Client: How does a small protein grip a surface that is greasy in the middle and charged around the edges? Oily side chains want oily partners, yet nearby acids and bases penalize any partner with the wrong charge. My target is a PIN domain-containing protein from the TACK group, perhaps one domain of a longer chain. The binder is a 94-residue helical minibinder.

Target sequence: MKRRVYVNKRKFRVLLDTSFILPFLGFKTDEVVMKTLPKLRNYDLYYSDLSLLEALWKIVKVIKREDLGIVVEGLKLIKRDLSLLDIDERAVEVALTLYICGHKDLIDNLLYGIAVSKNTKFLTVDKTLKDFVKEQGYVDVFIHPEELE

Starting binder: DDEDEDDEEEEDEEDIEEEKQFGTTAKKAARYLRKMISQPETRESKLYRKMAINSVKIMLNHVKKEKVREKLEELLEALEEIDEEYERLERRRR

The two are predicted to dock like this:
Amino acid sequence: MKRRVYVNKRKFRVLLDTSFILPFLGFKTDEVVMKTLPKLRNYDLYYSDLSLLEALWKIVKVIKREDLGIVVEGLKLIKRDLSLLDIDERAVEVALTLYICGHKDLIDNLLYGIAVSKNTKFLTVDKTLKDFVKEQGYVDVFIHPEELE
Amino acid sequence: DDEDEDDEEEEDEEDIEEEKQFGTTAKKAARYLRKMISQPETRESKLYRKMAINSVKIMLNHVKKEKVREKLEELLEALEEIDEEYERLERRRR
């Protein structure tokens, strides 16, 4: 009678792919991403400077001067509320192996490698990389937005 | 303003460009964000409130249709009021 059934309050550590970084900068806010963001309050959130670089690379194709202050405020929000994960040698080894084996998106390979090396889940909507890493015998750290909660 | 509820879609070049830039049209995004911010879970999320404000501000810099701009301006005011209210509540809790 004293042993309550505890609700397991696990916070998964979740690395965000670039699709979930872009909206904080004000761009690419589609419905899937917007439905996912409220759920993220339940998790420990991480980002990589690789995702920031990739996001900025996409933004420069459409950005206007009047957007700059808004993008900077978005960066401040990311740095304040998310935790940075650095690339390490294991992430590089995994990423280059996947590249050699045929998955030619090096940034996504590195993000996957960081998640493996740092023991996080990797939040993405891209199933192609997930299928590829499973074919190569690598661990499945992927989480899809529909799987959150 | 009642006639703004017409759902008839006439996609033009601006709508196509907006989908490339934002992943949706500004008109659809405004409608969606207004529905989402009415929900307690969404309003309570600081990350969502700040993201929504940033997205609307960017859209205001890019949209050309006056009726859509007016809807975005109204939405931005609503979002900023909600965000200010939660920031006041957070200050009282320290």

Consultant: Everything here, structures and outcomes alike, is computed; nothing has been measured. In the starting model, the binder's helix 4 does most of the work. Its Leu47, Met51 and Ile58 lie against oily target residues such as Phe24, Leu37 and Ile70, while its Asn54, Asn61 and His62 make hydrogen bonds. Helices 1 and 2 add contacts around the target's Lys28, Thr29, Glu31 and Met34. This start is our first template, and a candidate replaces it only if predicted to bind better.

Client: Quick sanity check on glutamine 21 to lysine, in helix 1: gain, loss, or wash?

Consultant: Loss, and a large one, by the prediction. Gln21 pairs backbone to backbone with the target's Lys28, and its side chain rests on the target's Val62. With Lys21, the model finds no placement it can trust. A likely reason is the added positive charge close to the target's own Lys28. The template keeps Gln21.

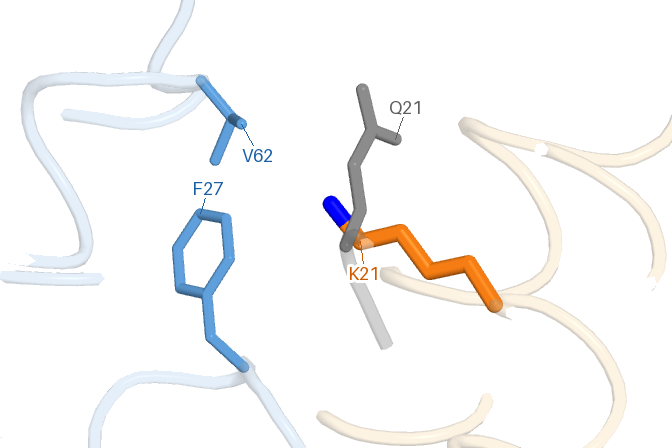
Glutamine 21 to lysine, laid onto the template's pose, with the old side chain gray, the new one orange, and target residues Phe27 and Val62 blue. Each close-up shows one of several predicted models, with close polar atoms joined by dashes; the text goes by what most predictions agree on, which may be fewer bonds.

Client: Tell me whether lysine 57 to glutamate, in helix 4, affects how the binder binds the target.

Consultant: It seems to: binding is predicted to weaken greatly. Lys57 lies along the target's Ile70, and Glu57 leaves the complex without a dependable pose. That single contact doesn't explain so large a drop. Reversing the charge may be unwelcome on a target helix that also carries Glu66, Asp67 and Glu73. Lys57 stays.

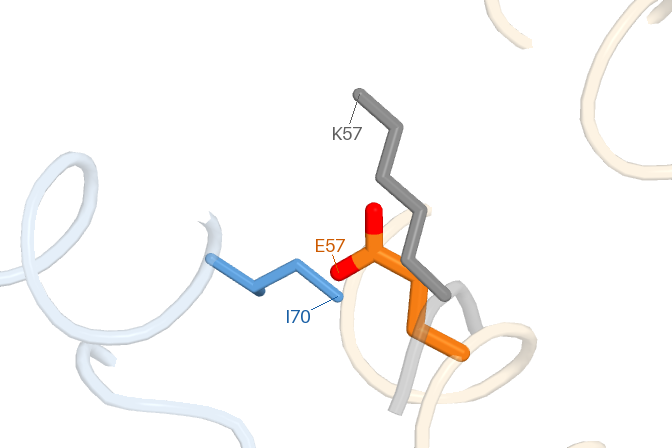
Lysine 57 to glutamate, laid onto the template's pose, with target residue Ile70.

Client: What is the expected binding outcome of histidine 62 to serine, further along helix 4?

Consultant: Probably much diminished binding. His62 touches the target's Lys64 and Asp67 and hydrogen-bonds to Asp67. Ser62 is polar too, but the predicted complex loses its definition. Serine is probably too small to replace both the contact and the hydrogen bond. The template is unchanged.

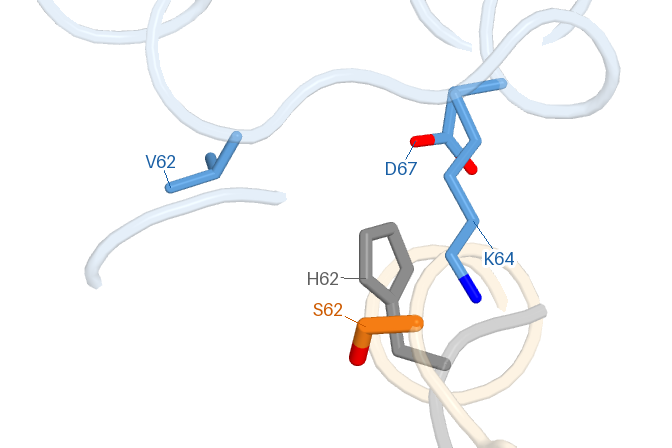
Histidine 62 to serine, laid onto the template's pose, with target residues Val62, Lys64 and Asp67.

Client: Is the effect of asparagine 54 to methionine on affinity positive, negative, or null?

Consultant: Negative, and strongly so in the prediction. Asn54, mid-helix 4, hydrogen-bonds through its side chain to the backbone of the target's Phe24 and also touches Ile70. Met54 could suit Ile70, but it cannot make that hydrogen bond, which may be why the model fails to settle on a binding pose. Asn54 remains.

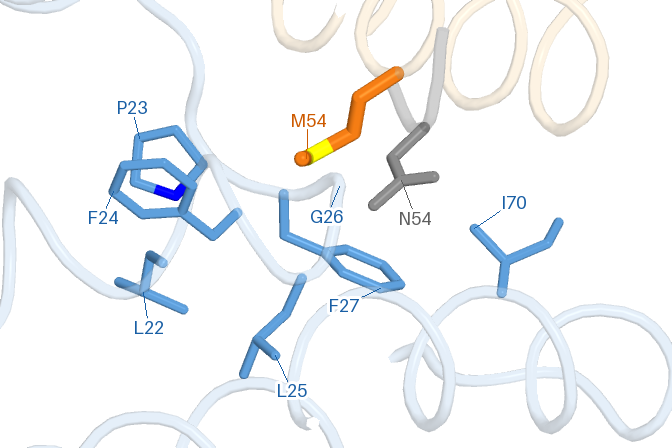
Asparagine 54 to methionine, laid onto the template's pose, with target residues Leu22, Pro23, Phe24, Leu25, Gly26, Phe27 and Ile70.

Client: Quick sanity check on serine 55 to tyrosine, right next door: gain, loss, or wash?

Consultant: Loss, again predicted to be large. Ser55 sits against the target's Thr29, whereas Tyr55 reaches Gly26 and Met34. Elsewhere, the binder's Phe22 loses its backbone hydrogen bond with Thr29, Met51 loses Thr29, and Leu47 loses Leu77. The ring is probably too bulky here, costing neighbors more than it earns. We keep Ser55.

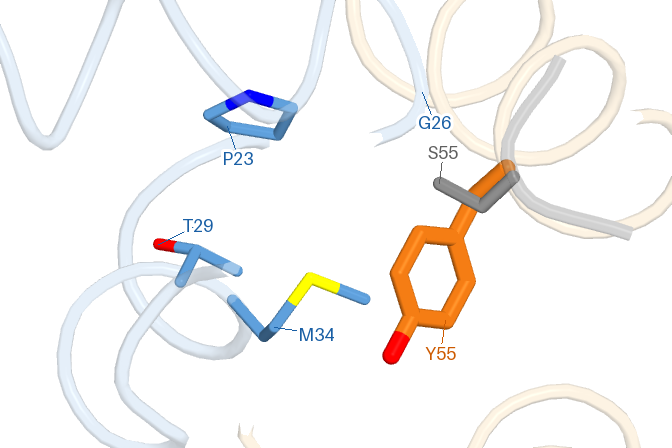
Serine 55 to tyrosine, with target residues Pro23, Gly26, Thr29 and Met34.

Client: Tell me whether isoleucine 58 to asparagine affects how the binder binds the target.

Consultant: It seems to: the model expects much weaker binding. Ile58, on helix 4, nestles among the target's Gly26, Phe27, Asp67 and Ile70. Asn58 yields no reliable complex. The likely cause is a polar amide replacing an oily side chain in a largely nonpolar spot. The template holds on to Ile58.

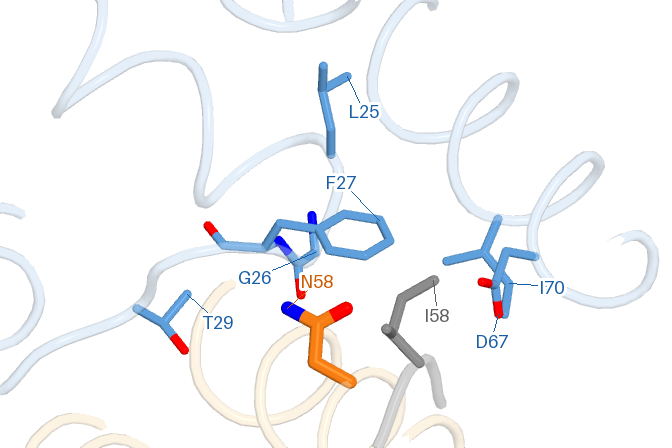
Isoleucine 58 to asparagine, laid onto the template's pose, with target residues Leu25, Gly26, Phe27, Thr29, Asp67 and Ile70.

Client: What is the expected binding outcome of asparagine 54 to tyrosine, going back to that position?

Consultant: Probably far poorer binding. Asn54 still supplies the hydrogen bond to Phe24's backbone and the contact with Ile70. Tyr54 has a polar group, unlike methionine, yet the modelled pose is just as untrustworthy. Tyrosine is much larger, so the site may need asparagine's compact amide, not just any polar group. Asn54 stays.

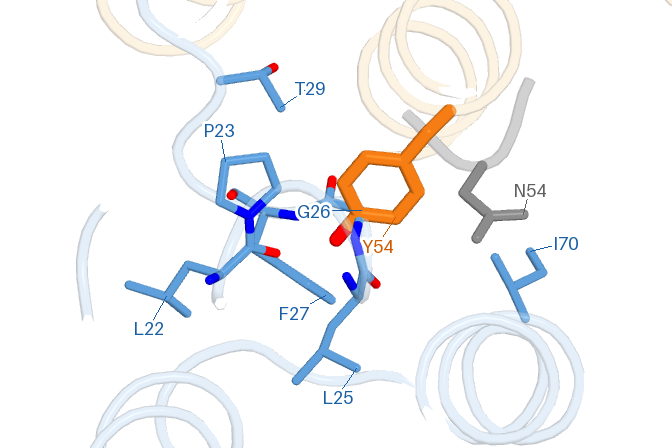
Asparagine 54 to tyrosine, laid onto the template's pose, with target residues Leu22, Pro23, Leu25, Gly26, Phe27, Thr29 and Ile70.

Client: Is the effect of tyrosine 32 to serine, over on helix 2, on affinity positive, negative, or null?

Consultant: Null, or close to it, in the prediction. Tyr32 leans on the target's Glu31 and Met34; Ser32 only grazes Glu31. Meanwhile the binder's Phe22 gains Phe27 and Met36 gains Pro38, while Leu47 loses Leu77 and Met51 loses Thr29. The gains may offset the losses. With no improvement, Tyr32 is retained.

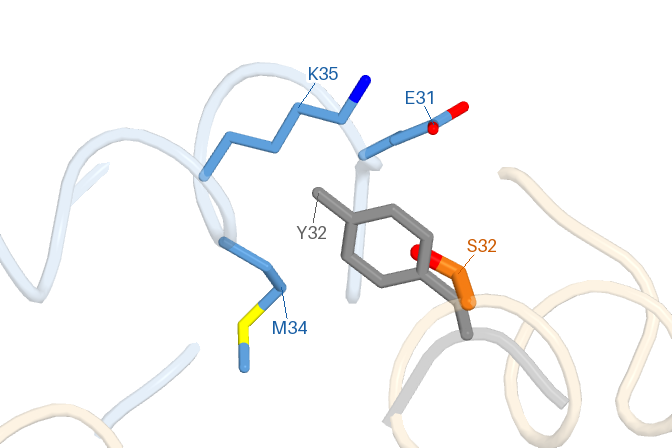
Tyrosine 32 to serine, with target residues Glu31, Met34 and Lys35.

Client: Quick sanity check on histidine 62 to tryptophan: gain, loss, or wash?

Consultant: Loss, and a heavy one as modelled. His62 has its contacts with Lys64 and Asp67 and its hydrogen bond to Asp67; with Trp62, no convincing pose emerges. Serine is smaller than histidine and tryptophan much bigger, so the spot probably wants a polar side chain of about histidine's size. His62 remains in the template.

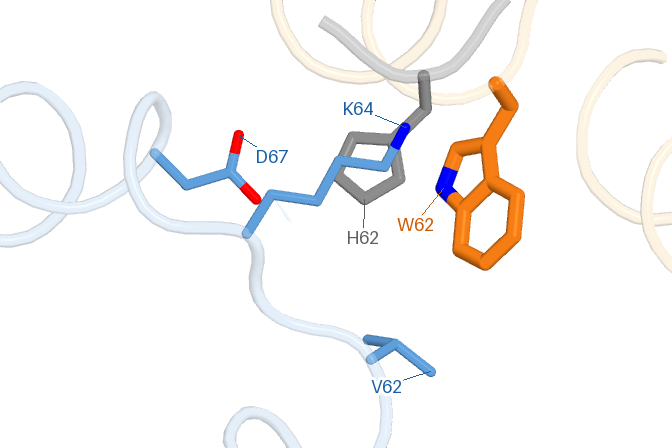
Histidine 62 to tryptophan, laid onto the template's pose, with target residues Val62, Lys64 and Asp67.

Client: Tell me whether glutamate 41 to valine, in helix 3, affects how the binder binds the target.

Consultant: It seems to: binding is predicted to weaken, though less drastically than in the heaviest losses. The binder's Glu41 lightly touches the target's Arg41, and Val41 makes no lasting contact. Met51 also loses Thr29. Removing a negative charge near an arginine plausibly costs some attraction. Glu41 stays.

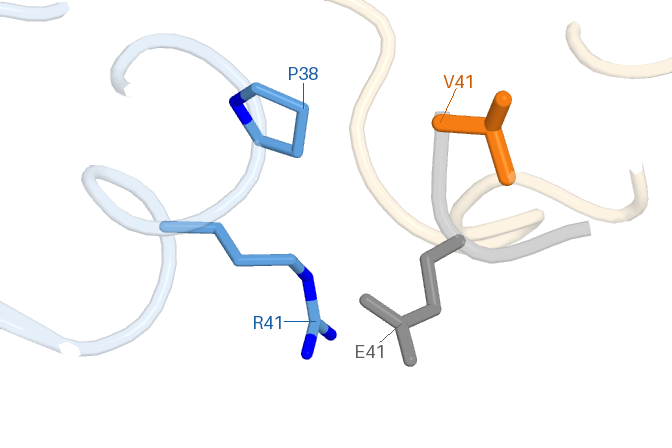
Glutamate 41 to valine, with target residues Pro38 and Arg41.

Client: What is the expected binding outcome of leucine 47 to histidine, near the start of helix 4?

Consultant: Probably severely reduced binding. Leu47 covers the target's Phe24, Leu77 and Asp81. His47 leaves the model unable to place the binder with confidence. A more polar ring is likely a poor stand-in for leucine against Phe24 and Leu77. The template keeps Leu47.

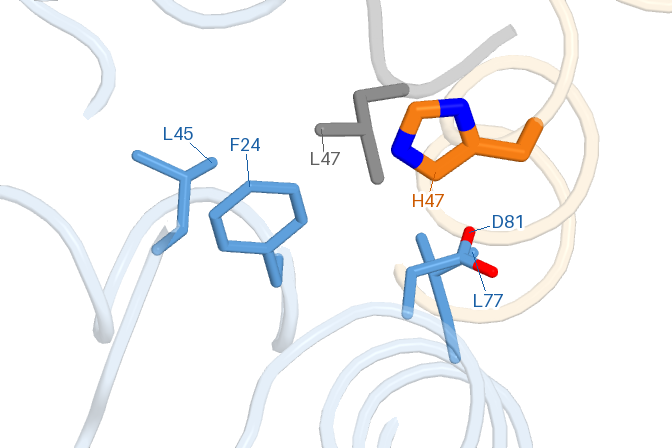
Leucine 47 to histidine, laid onto the template's pose, with target residues Phe24, Leu45, Leu77 and Asp81.

Client: Is the effect of tyrosine 48 to phenylalanine on affinity positive, negative, or null?

Consultant: Positive: the prediction shows a clear improvement. Tyr48, on helix 4, touches the target's Met34, Leu37 and Pro38. Phe48 instead meets Leu40 and Arg41, and the backbone hydrogen bond from the binder's Lys20 to the target's Lys28 disappears. Losing the hydroxyl probably makes the ring a better fit for an oily surface. The new template carries Phe48.

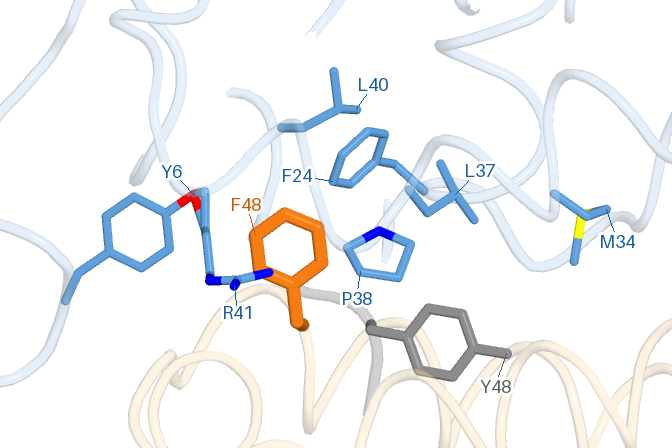
Tyrosine 48 to phenylalanine, with target residues Tyr6, Phe24, Met34, Leu37, Pro38, Leu40 and Arg41.

Client: Quick sanity check on leucine 47 to aspartate, now beside Phe48: gain, loss, or wash?

Consultant: Loss, by a wide predicted margin. Leu47 contacts Phe24, Leu77 and Asp81; Asp47 brings a negative charge close to the target's Asp81. The whole pose shifts, Tyr32 loses Met34, and His62 loses its packing against Asp67. Repulsion between the two acids is a likely contributor. Leu47 stays.

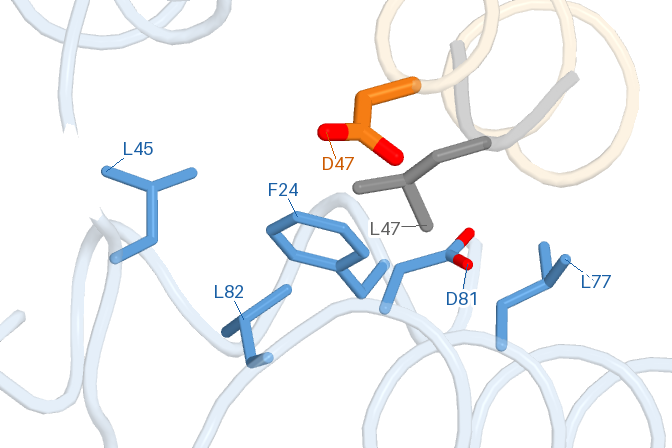
Leucine 47 to aspartate, with target residues Phe24, Leu45, Leu77, Asp81 and Leu82.

Client: Tell me whether serine 55 to valine affects how the binder binds the target.

Consultant: It seems to: binding is predicted to improve clearly. In this template, Ser55's side chain hydrogen-bonds to the backbone of the target's Gly26. Val55 gives that up and packs against Pro23, Gly26 and Lys28. A modest oily side chain probably fills this spot better than serine, without tyrosine's bulk. Val55 joins Phe48 in the template.

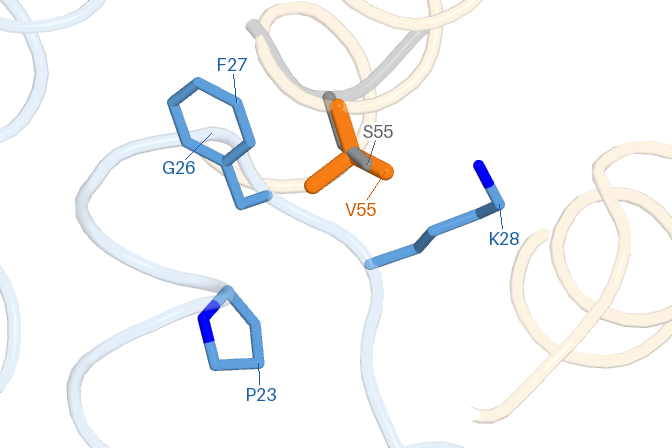
Serine 55 to valine, with target residues Pro23, Gly26, Phe27 and Lys28.

Client: What is the expected binding outcome of lysine 50 to phenylalanine, on helix 4?

Consultant: Probably about the same binding. Lys50 and Phe50 both lie against the target's Leu77. Leu47 gains Leu77 as well, and the binder's Lys46 no longer crowds the like-charged Arg80. Those changes look favorable, so the contacts don't explain the lack of a gain. Lys50 is kept.

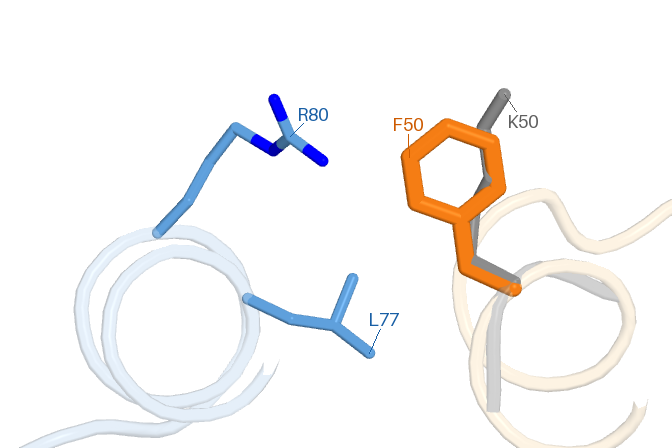
Lysine 50 to phenylalanine, with target residues Leu77 and Arg80.

Client: Is the effect of valine 55 to alanine on affinity positive, negative, or null?

Consultant: Negative, with a large predicted drop. Val55 packs against Pro23, Gly26 and Lys28, while Ala55 scarcely meets Gly26. Phe48 gains Leu37, but the binder's Glu18 loses its salt bridge and packing with the target's Lys28. Alanine is probably too small to fill the space. Val55 stays.

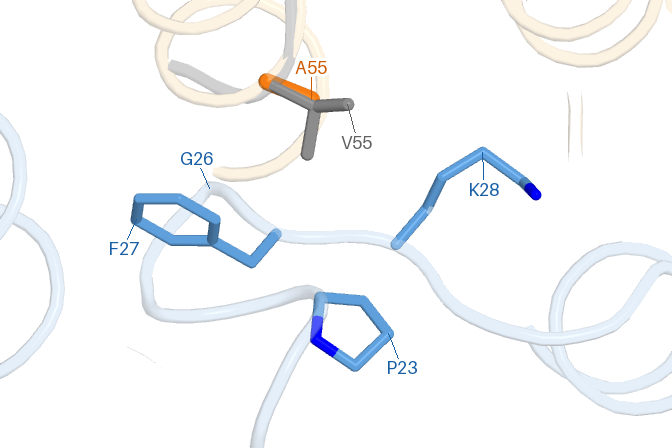
Valine 55 to alanine, with target residues Pro23, Gly26, Phe27 and Lys28.

Client: Quick sanity check on methionine 36 to isoleucine, in helix 2: gain, loss, or wash?

Consultant: Wash, as far as the prediction can tell. Met36 covers the target's Leu37 and Pro38, and Ile36 just brushes Pro38. In exchange, the binder's Arg31 gains a salt bridge with the target's Glu31, and Thr42 gains Arg41. Those additions may balance the lost packing. Met36 remains.

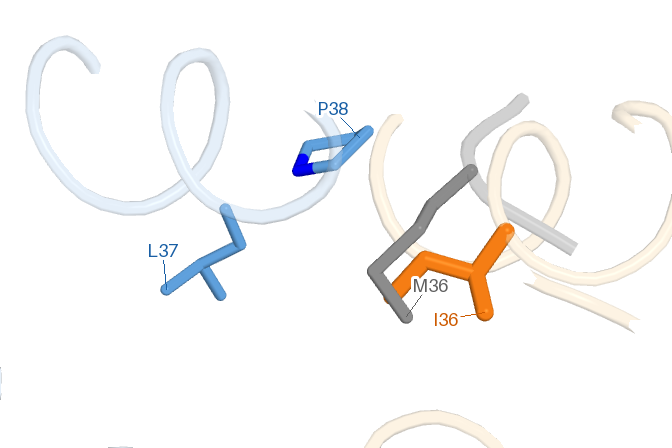
Methionine 36 to isoleucine, with target residues Leu37 and Pro38.

Client: Tell me whether lysine 28 to arginine, in the binder's helix 2, affects how the binder binds the target.

Consultant: It doesn't appear to, according to the model. The binder's Lys28 packs on the target's Glu31 and forms a salt bridge with it. Arg28 keeps the salt bridge but not the packing. Preserving the positive charge probably preserves most of the benefit. Lys28 stays in the template.

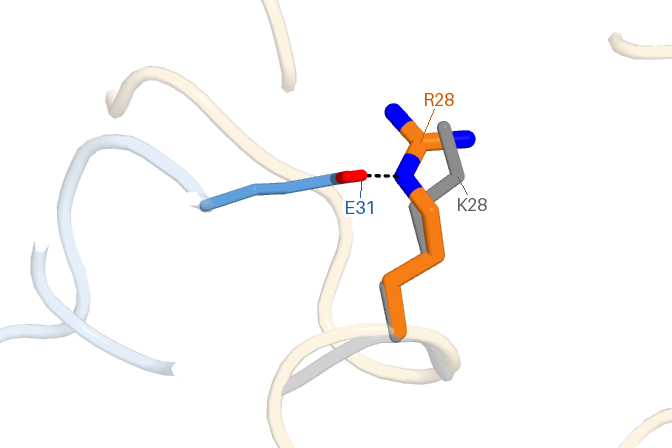
Lysine 28 to arginine, with target residue Glu31.

Client: So which design comes out best?

Consultant: The template carrying both Phe48 and Val55. It is predicted to bind far better than the starting design.

Final binder: DDEDEDDEEEEDEEDIEEEKQFGTTAKKAARYLRKMISQPETRESKLFRKMAINVVKIMLNHVKKEKVREKLEELLEALEEIDEEYERLERRRR

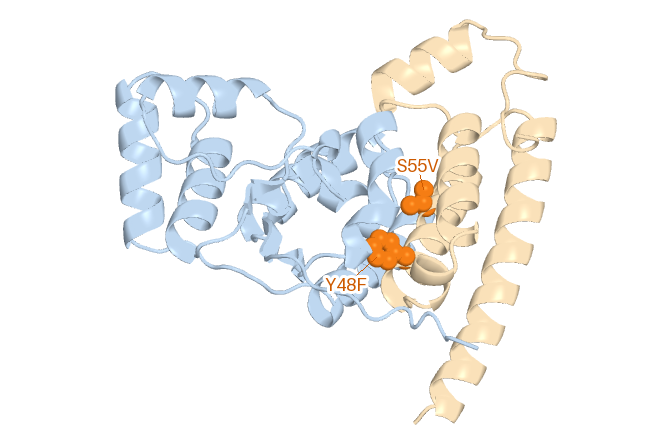
The whole final complex, with the target pale blue, the binder pale orange, and the side chains that differ from the start shown as orange spheres.

Client: What, then, does this target want from a binder?

Consultant: The predictions favor a helix 4 that is oily where the target is oily and precisely polar where it isn't. Keep leucine at 47 and isoleucine at 58; the polar replacements tried there fare badly. At 48, phenylalanine is favored over tyrosine. At 55, valine's size suits the spot: alanine looks too small, tyrosine too large, and serine falls short.

Keep asparagine at 54 for Phe24's backbone and histidine at 62 for Asp67, since neither smaller nor bulkier stand-ins work at 62, and neither methionine nor tyrosine works at 54. Asn61 also hydrogen-bonds near Glu66 and Asp67, but it is untested.

Charge needs care. Avoid an acid at 47, near Asp81, or at 57, and avoid lysine at 21. Glutamate at 41 is favored over valine beside the target's Arg41, and a positive residue at 28 suits Glu31. Positions 32, 36 and 50 tolerate the single changes tried, so they look like freer places to vary, though that doesn't guarantee that other changes there are safe.